Scientist: What is the starting design, and how does it sit on its target?

Colleague: It is a 67-residue minibinder with two helices, facing an oxidoreductase molybdopterin-binding domain-containing protein from Cellulomonadaceae. All structures and binding changes here are model predictions, not observations.

Scientist: The target sequence is MDARRRNRTAAATTAIGILGILAACSSTAQASPVVVVHEATLATLSNLEPPTAADVALTVERADGTLVQLSIPQLEALHTVSAELYEPFLDTRVTFQGVPLRDLFAFLEIPASATQLHTVALNEYEVYLPVSIADDPEAILATRADGELIPLDEGGPTRVVLTDDHPQAHDESLWIWSLKILSIP

The binder starts as SEREQLRGRLKKLIRRYFRLFVAYERAMEDLAAQGGDPEEFEELRDEYRAERDELLAQMQEVEEELA

The two are predicted to dock like this:
């Protein structure tokens, strides 16, 4: 019985103990990578010029009551990635493009003390988003699906989407459609 | 499993909650294009909000069972 592992442990009695091993012949190629589309051209919050009111796509309420507002072009000026992922409401694979939440939260200077953020969608649906959603692997605020801007009837203009490996990808309530307001506590 | 059934219900409710909003937005645009008066806009909004609140209550029930 060649128990090969960096393992160290209980007998092969453990069907559940097979975490990620015996399928070690499993592919190394199948996951679609997160691909950098471009680096940020809008790197710091102090360089953000307020958009016109008609162009606002995201309003961020900071803890001190100040507002930060971004248009779609400004969101697309942040660090931008592309990822093919499983879209659970369509039950198909879609290639999304947008800013990783990690990069968005860094740009917005989310305080280290924050554990969750309040979100409001265009339809006024509210979700309390854990800040940890931005950990690896990626969660993305998408502005494009399959190369096109996202129309309203497809959940646009922005969507929170989760890559295949994200541990919370199966929580459909975190897949925020039409994100409008983000409030920093 | 019970959790899979609840997640399937929640997914359907999320979709209906969103589609209701899209239908409302289009109805508001159509009314504006026709030159609707303030009472017509208010009636449309009230109808939307009543349906929205019912769906939200159903979603909250499912979320409580998932907790």
């Amino acid at each position: 019985m060649d128990a090969r592992r960096r393992n160290r442990t209980a007998a092969a009695t453990t069907a559940i103990g097979i975490l990620g091993i015996l399928a070690a012949c499993s592919s190394t190629a199948q996951a679609s990578p997160v691909v950098v589309v471009h680096e940020a051209t809008l790197a710091t919050l102090s360089n953000l010029e307020p958009p016109t009111a008609a162009d606002v796509a995201l309003t961020v309420e900071r803890a001190d009551g100040t507002l930060v507002q971004l248009s779609i072009p400004q969101l697309e000026a942040l660090h931008t990635v592309s990822a093919e992922l499983y879209e659970p409401f369509l039950d198909t694979r879609v290639t999304f493009q947008g800013v990783p939440l990690r990069d968005l939260f860094a740009f917005l200077e989310i305080p280290a003390s924050a554990t969750q953020l309040h979100t409001v969608a265009l339809n006024e649906y509210e979700v309390y988003l854990p800040v940890s959603i931005a950990d690896d692997p990626e969660a993305i605020l998408a502005t494009r699906a399959d190369g096109e801007l996202i129309p309203l009837d497809e959940g646009g203009p922005t969507r929170v989407v989760l890559t295949d490996d994200h541990p919370q990808a199966h929580d459909e309530s975190l897949w925020i459609w039409s994100l409008k307001i983000l409030s920093i506590p | 499993s019970e959790r899979e059934q609840l997640r399937g219900r929640l997914k359907k409710l999320i979709r209906r909650y969103f589609r209701l909003f899209v239908a409302y937005e289009r109805a508001m645009e159509d009314l504006a294009a026709q030159g609707g008066d303030p009472e017509e806009f208010e009636e449309l909004r009230d109808e939307y909000r009543a349906e929205r609140d019912e769906l939200l209550a159903q979603m909250q029930e499912v979320e409580e069972e998932l907790a």

Which residues meet?

Colleague: The first helix lies across target loops, with Lys11 and Ile14 against the target's Phe89, Phe18 against its Trp177, and Phe21 against its Leu122 and Leu152. The second helix meets the target strand at Glu124 and Tyr125.

Scientist: The first step puts histidine in place of Tyr17 and lysine in place of Leu56. Both old residues pack against target Tyr125, and Tyr17 also hydrogen-bonds to the target's Asn123 backbone. What happens?

Colleague: The pair is predicted to boost binding and becomes the parent, the design that further changes build on. His17 keeps the tyrosine's contacts, while Lys56 hydrogen-bonds to the backbone of target Glu124. Lysine plausibly suits this acidic strand, though either change could be responsible.

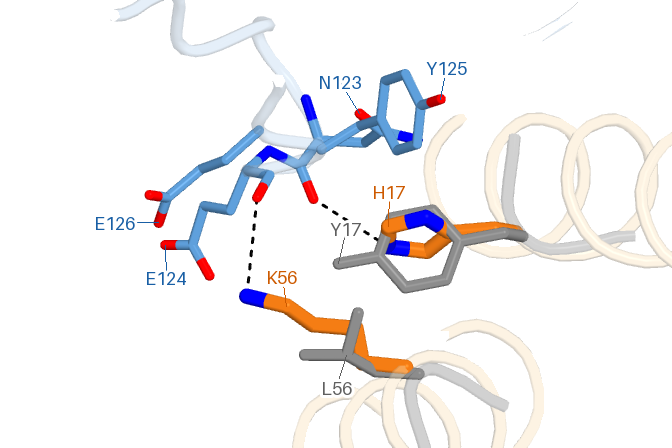
Histidine in place of Tyr17 and lysine in place of Leu56 near target Asn123 to Glu126, with old side chains gray, new ones orange and target residues blue. In every panel, a dashed line is a polar contact in that particular model; the description keeps to bonds found in a majority of the models.

Scientist: What about arginine in place of Lys12, which has no steady target contact, and glutamate in place of Met59, which rests on target Tyr125?

Colleague: They are predicted to be beneficial, and both carry forward. Arg12 makes no lasting contact, Glu59 still rests on Tyr125, and binder Glu63 regains a hydrogen bond to that tyrosine, lost in the first step. Other contacts disappear, so the reason for the gain is unclear.

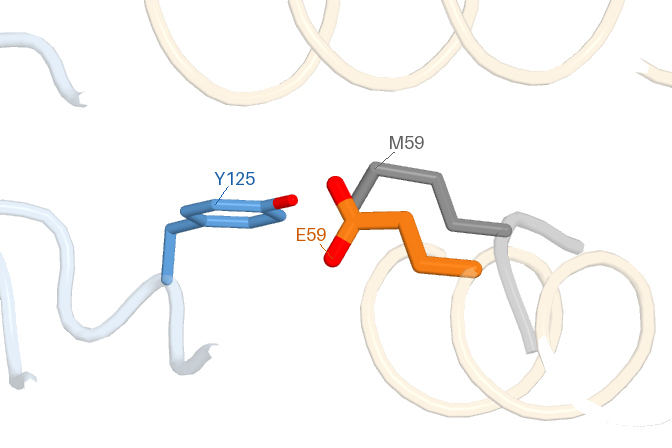
Glutamate in place of Met59, beside target Tyr125.

Scientist: Take leucine in place of Lys11 and alanine in place of Lys56. Lys11 hydrogen-bonds to the target's Pro88 backbone and touches its Phe89 and Glu172. Lys56 has its backbone bond and now a salt bridge to target Glu126.

Colleague: That is predicted to diminish binding sharply, leaving no reliable bound arrangement. Neither replacement has a charge or a side-chain hydrogen-bond donor, which may explain it.

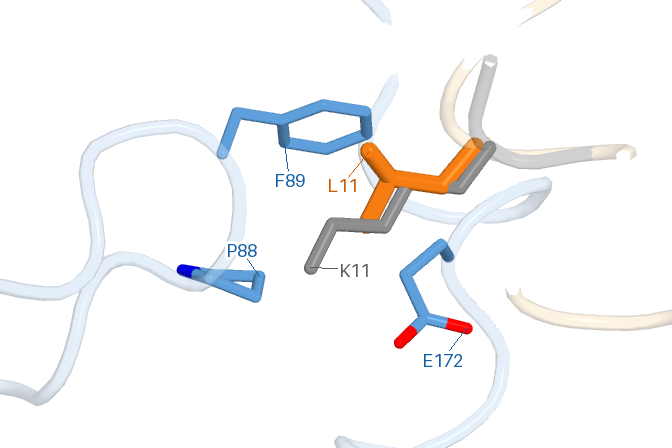
Leucine in place of Lys11, near target Pro88, Phe89 and Glu172.

Scientist: And valine in place of Tyr48, with serine in place of Glu63? Tyr48 grazes target Asn123 and Glu124, and Glu63 bonds to target Tyr125.

Colleague: Together they are predicted to be strongly deleterious. Neither new residue keeps steady contact with the target, probably because both are too short.

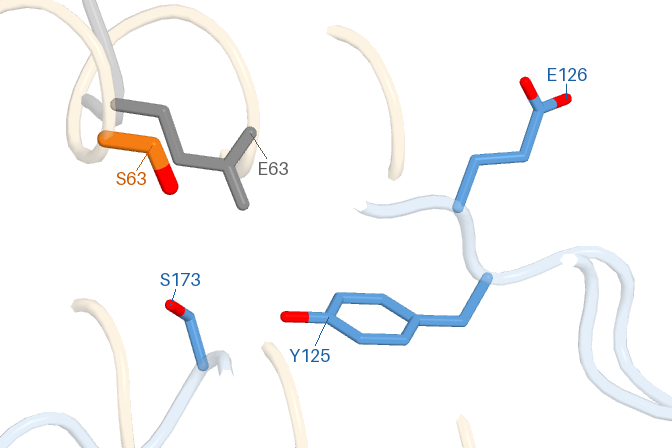
Serine in place of Glu63, near target Tyr125, Glu126 and Ser173.

Scientist: Val22 leans on target Asp153. How does asparagine in place of Val22 fare?

Colleague: It is predicted to diminish binding. Asn22 still touches Asp153, so the contacts say little. Burying a polar amide without a hydrogen bond could be the cost.

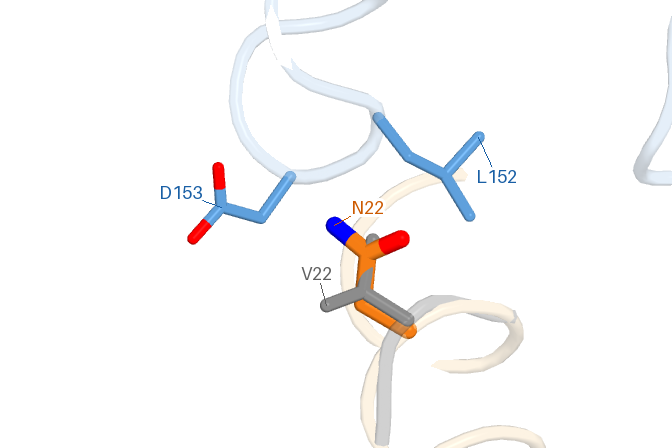
Asparagine in place of Val22, near target Leu152 and Asp153.

Scientist: Consider tyrosine in place of Glu25, which brushes target Leu152, and histidine in place of Arg52, which forms a salt bridge with target Glu124.

Colleague: This step is predicted to diminish binding greatly. Yet Tyr25 packs against Leu152, His52 bonds to the target's Asn123 backbone, and binder Arg49 takes over the salt bridge. The contacts don't explain the loss.

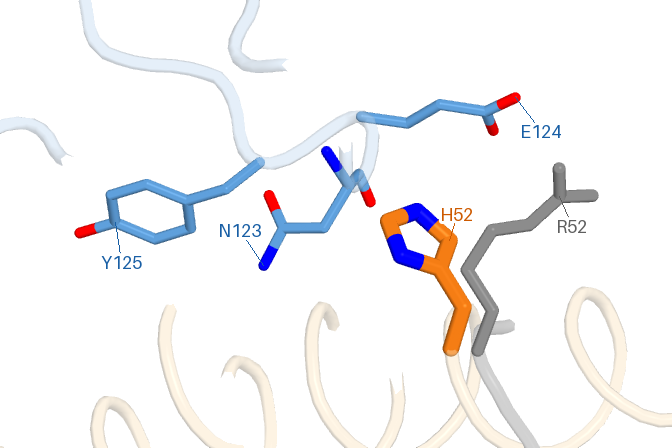
Histidine in place of Arg52, near target Asn123, Glu124 and Tyr125.

Scientist: What about aspartate in place of His17 and lysine in place of Arg52? His17 bonds to target Asn123 and packs on target Tyr125, while Arg52 pairs with target Glu124.

Colleague: The combination is predicted to be neutral, so the parent stays. Asp17 has only glancing contact and the Glu124 bridge goes, but Lys52 picks up the Asn123 backbone bond, and binder Arg26 pairs with target Asp153. Gains may offset losses.

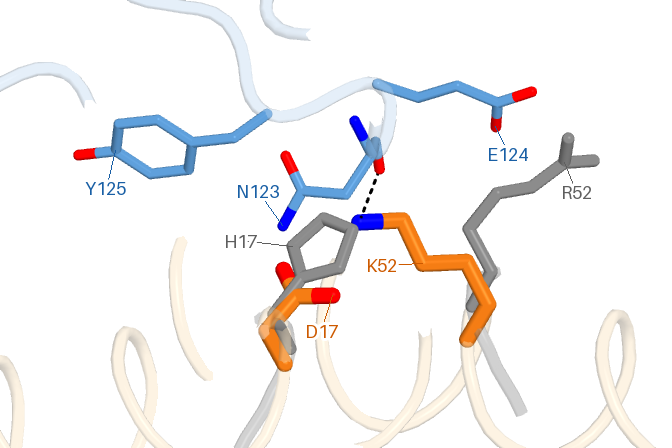
Lysine in place of Arg52 and aspartate in place of His17, near target Asn123 to Tyr125.

Scientist: Glu59 lies against target Tyr125. What does lysine in place of Glu59 do?

Colleague: On its own, it is predicted to be deleterious. Lys59 still lies against the ring, but binder Glu63 loses its bond to Tyr125. Perhaps the lysine draws that nearby glutamate away.

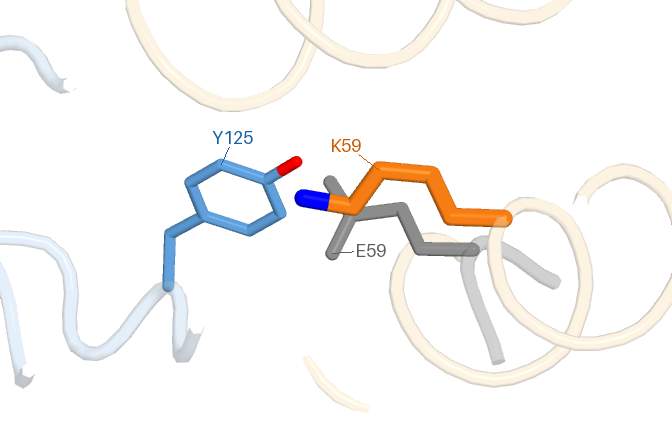
Lysine in place of Glu59, beside target Tyr125.

Scientist: Suppose we have alanine in place of Ile14 and valine in place of Glu59. Both old residues touch target Tyr125, and Ile14 also meets target Phe89 and Ser173.

Colleague: They are predicted to be severely deleterious, and no trustworthy complex emerges. Alanine probably leaves a gap between the aromatic rings, though valine, a poor helix former, may contribute.

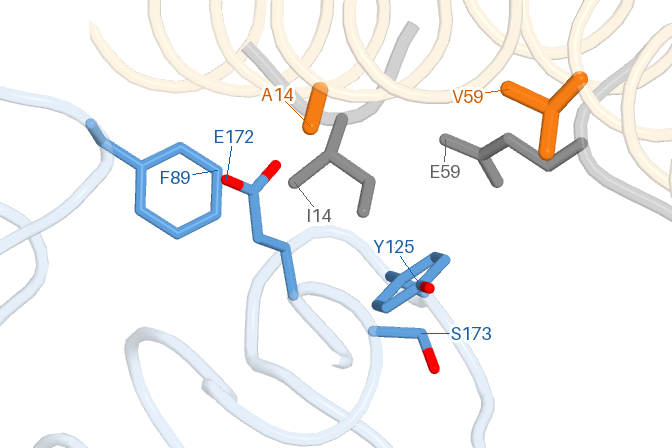
Alanine in place of Ile14 and valine in place of Glu59, near target Phe89, Tyr125, Glu172 and Ser173.

Scientist: And glutamine in place of Arg7, which packs against target His170?

Colleague: It is predicted to leave binding about the same, and isn't kept. Gln7 hardly reaches His170, suggesting that this peripheral contact adds little.

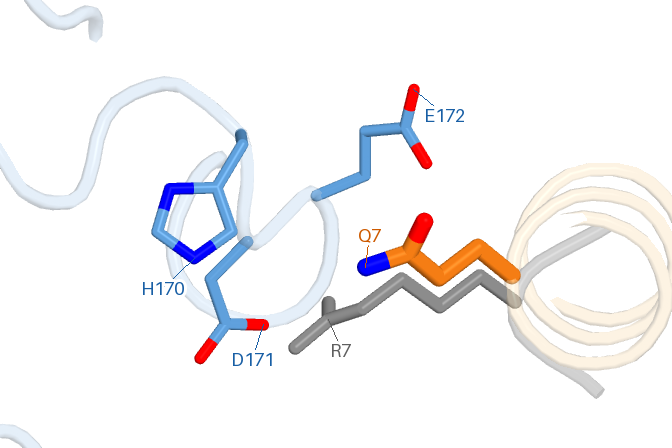
Glutamine in place of Arg7, near target His170, Asp171 and Glu172.

Scientist: How about leucine in place of both His17 and Tyr48? His17 has its contacts with target Asn123 and Tyr125, and Tyr48 skims target Asn123 and Glu124.

Colleague: This is predicted to diminish binding heavily, with no dependable placement of the binder. Leucines may suit this polar edge poorly. Losing His17's bond is unlikely to be the whole explanation, since the aspartate variant loses it too.

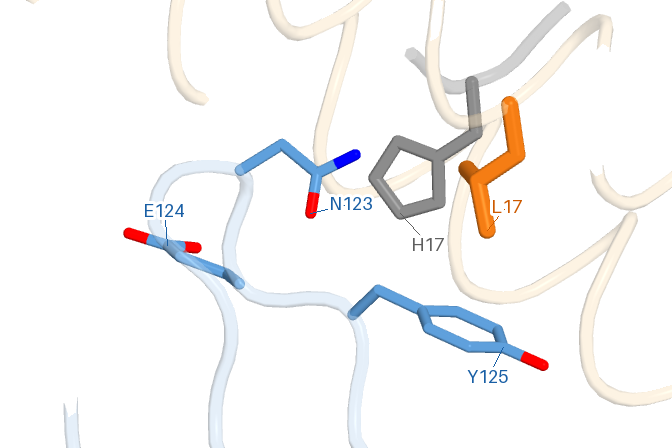
Leucine in place of His17, near target Asn123, Glu124 and Tyr125.

Scientist: Take leucine in place of both Phe21 and Lys56. Phe21 covers target Leu122, Asn123 and Leu152, and Lys56 engages target Glu124 and Glu126.

Colleague: The pair is predicted to be highly deleterious, and the binding position becomes uncertain. The starting design also has Leu56, so I suspect the loss of Phe21's broad ring, but this step cannot separate the two.

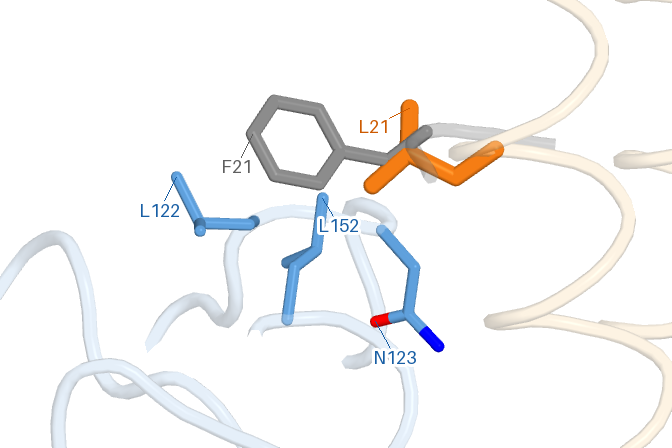
Leucine in place of Phe21, near target Leu122, Asn123 and Leu152.

Scientist: Glu59 and Glu63 both contact target Tyr125. What of arginine in place of Glu59 and methionine in place of Glu63?

Colleague: They are predicted to be neutral, and the parent stands. Arg59 packs against Tyr125 and Met63 against target Ser173. Binder Lys56 loses its salt bridge, but extra packing from the first helix may compensate. So position 59 can carry a positive charge, at least alongside methionine.

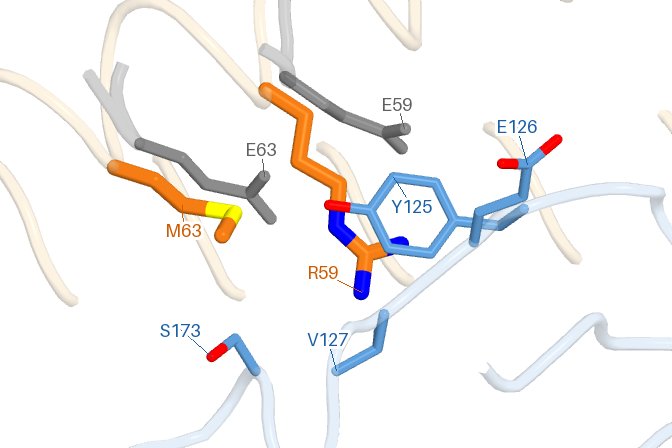
Methionine in place of Glu63 and arginine in place of Glu59, near target Tyr125, Glu126 and Ser173.

Scientist: And leucine in place of Ile14, which sits against target Phe89, Tyr125 and Ser173?

Colleague: That single change is predicted to boost binding greatly, giving a new parent. Leu14 keeps both aromatic contacts, while binder Lys11, Phe18 and Glu63 gain packing on target Pro88, Leu152 and Ser173, respectively. Leucine branches farther from the backbone than isoleucine, which may let the helix seat better.

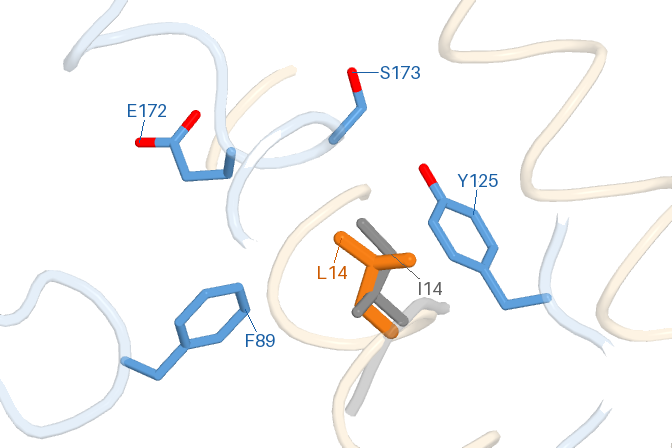
Leucine in place of Ile14, near target Phe89, Tyr125, Glu172 and Ser173.

Scientist: What about isoleucine in place of Lys11 and threonine in place of Phe21? Lys11 contacts target Pro88, Phe89 and Glu172, and Phe21 covers target Leu122, Asn123 and Leu152.

Colleague: This is predicted to diminish binding drastically, and no convincing complex forms. Losing the lysine's backbone bond, the ring's packing, or both could account for it.

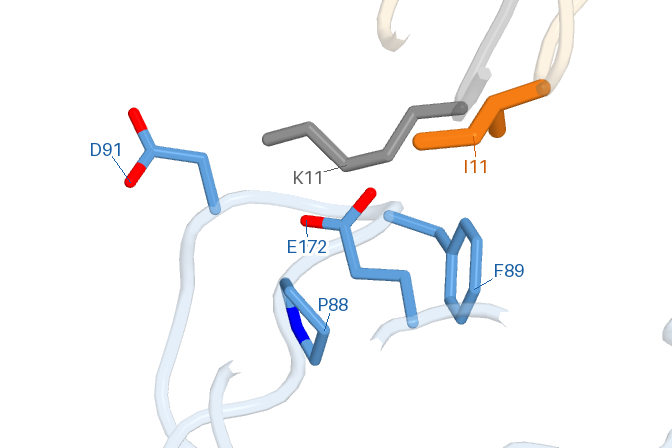
Isoleucine in place of Lys11, near target Pro88, Phe89 and Glu172.

Scientist: Which design is best overall?

Colleague: The one carrying Arg12, Leu14, His17, Lys56 and Glu59. It has a confidently modelled interface and is predicted to bind far better than the start.

Its sequence is SEREQLRGRLKRLLRRHFRLFVAYERAMEDLAAQGGDPEEFEELRDEYRAERDELKAQEQEVEEELA

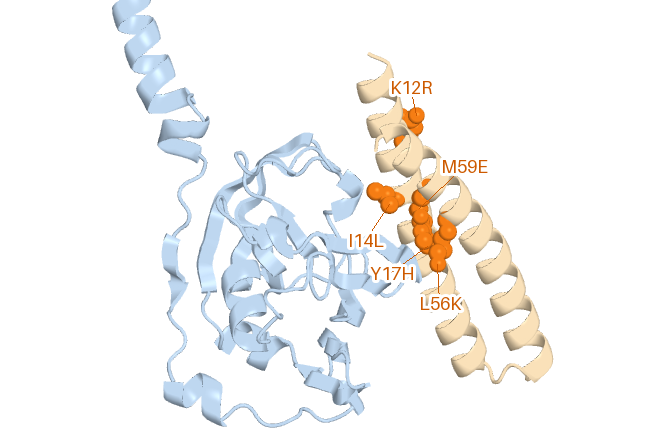
The final complex, with the target pale blue, the binder pale orange and side chains that differ from the start as orange spheres.

Scientist: So what does this target want from a binder?

Colleague: The predictions most clearly favor leucine at binder position 14, against target Phe89 and Tyr125. The best design also has Lys11 bonding to the target's Pro88 backbone, and aromatic Phe18 and Phe21 around its Leu152. Along the target strand from Asn123 to Glu126, it offers polar His17 and Tyr48, positive Arg52 and Lys56, and Glu59 and Glu63 beside Tyr125. Position 7 looks tolerant.

The predictions argue against asparagine at 22 and against lysine alone at 59. They also disfavor shrinking 14, 21 or 48, or putting nonpolar side chains at 11, 17 or 56, though those warnings rest on paired changes.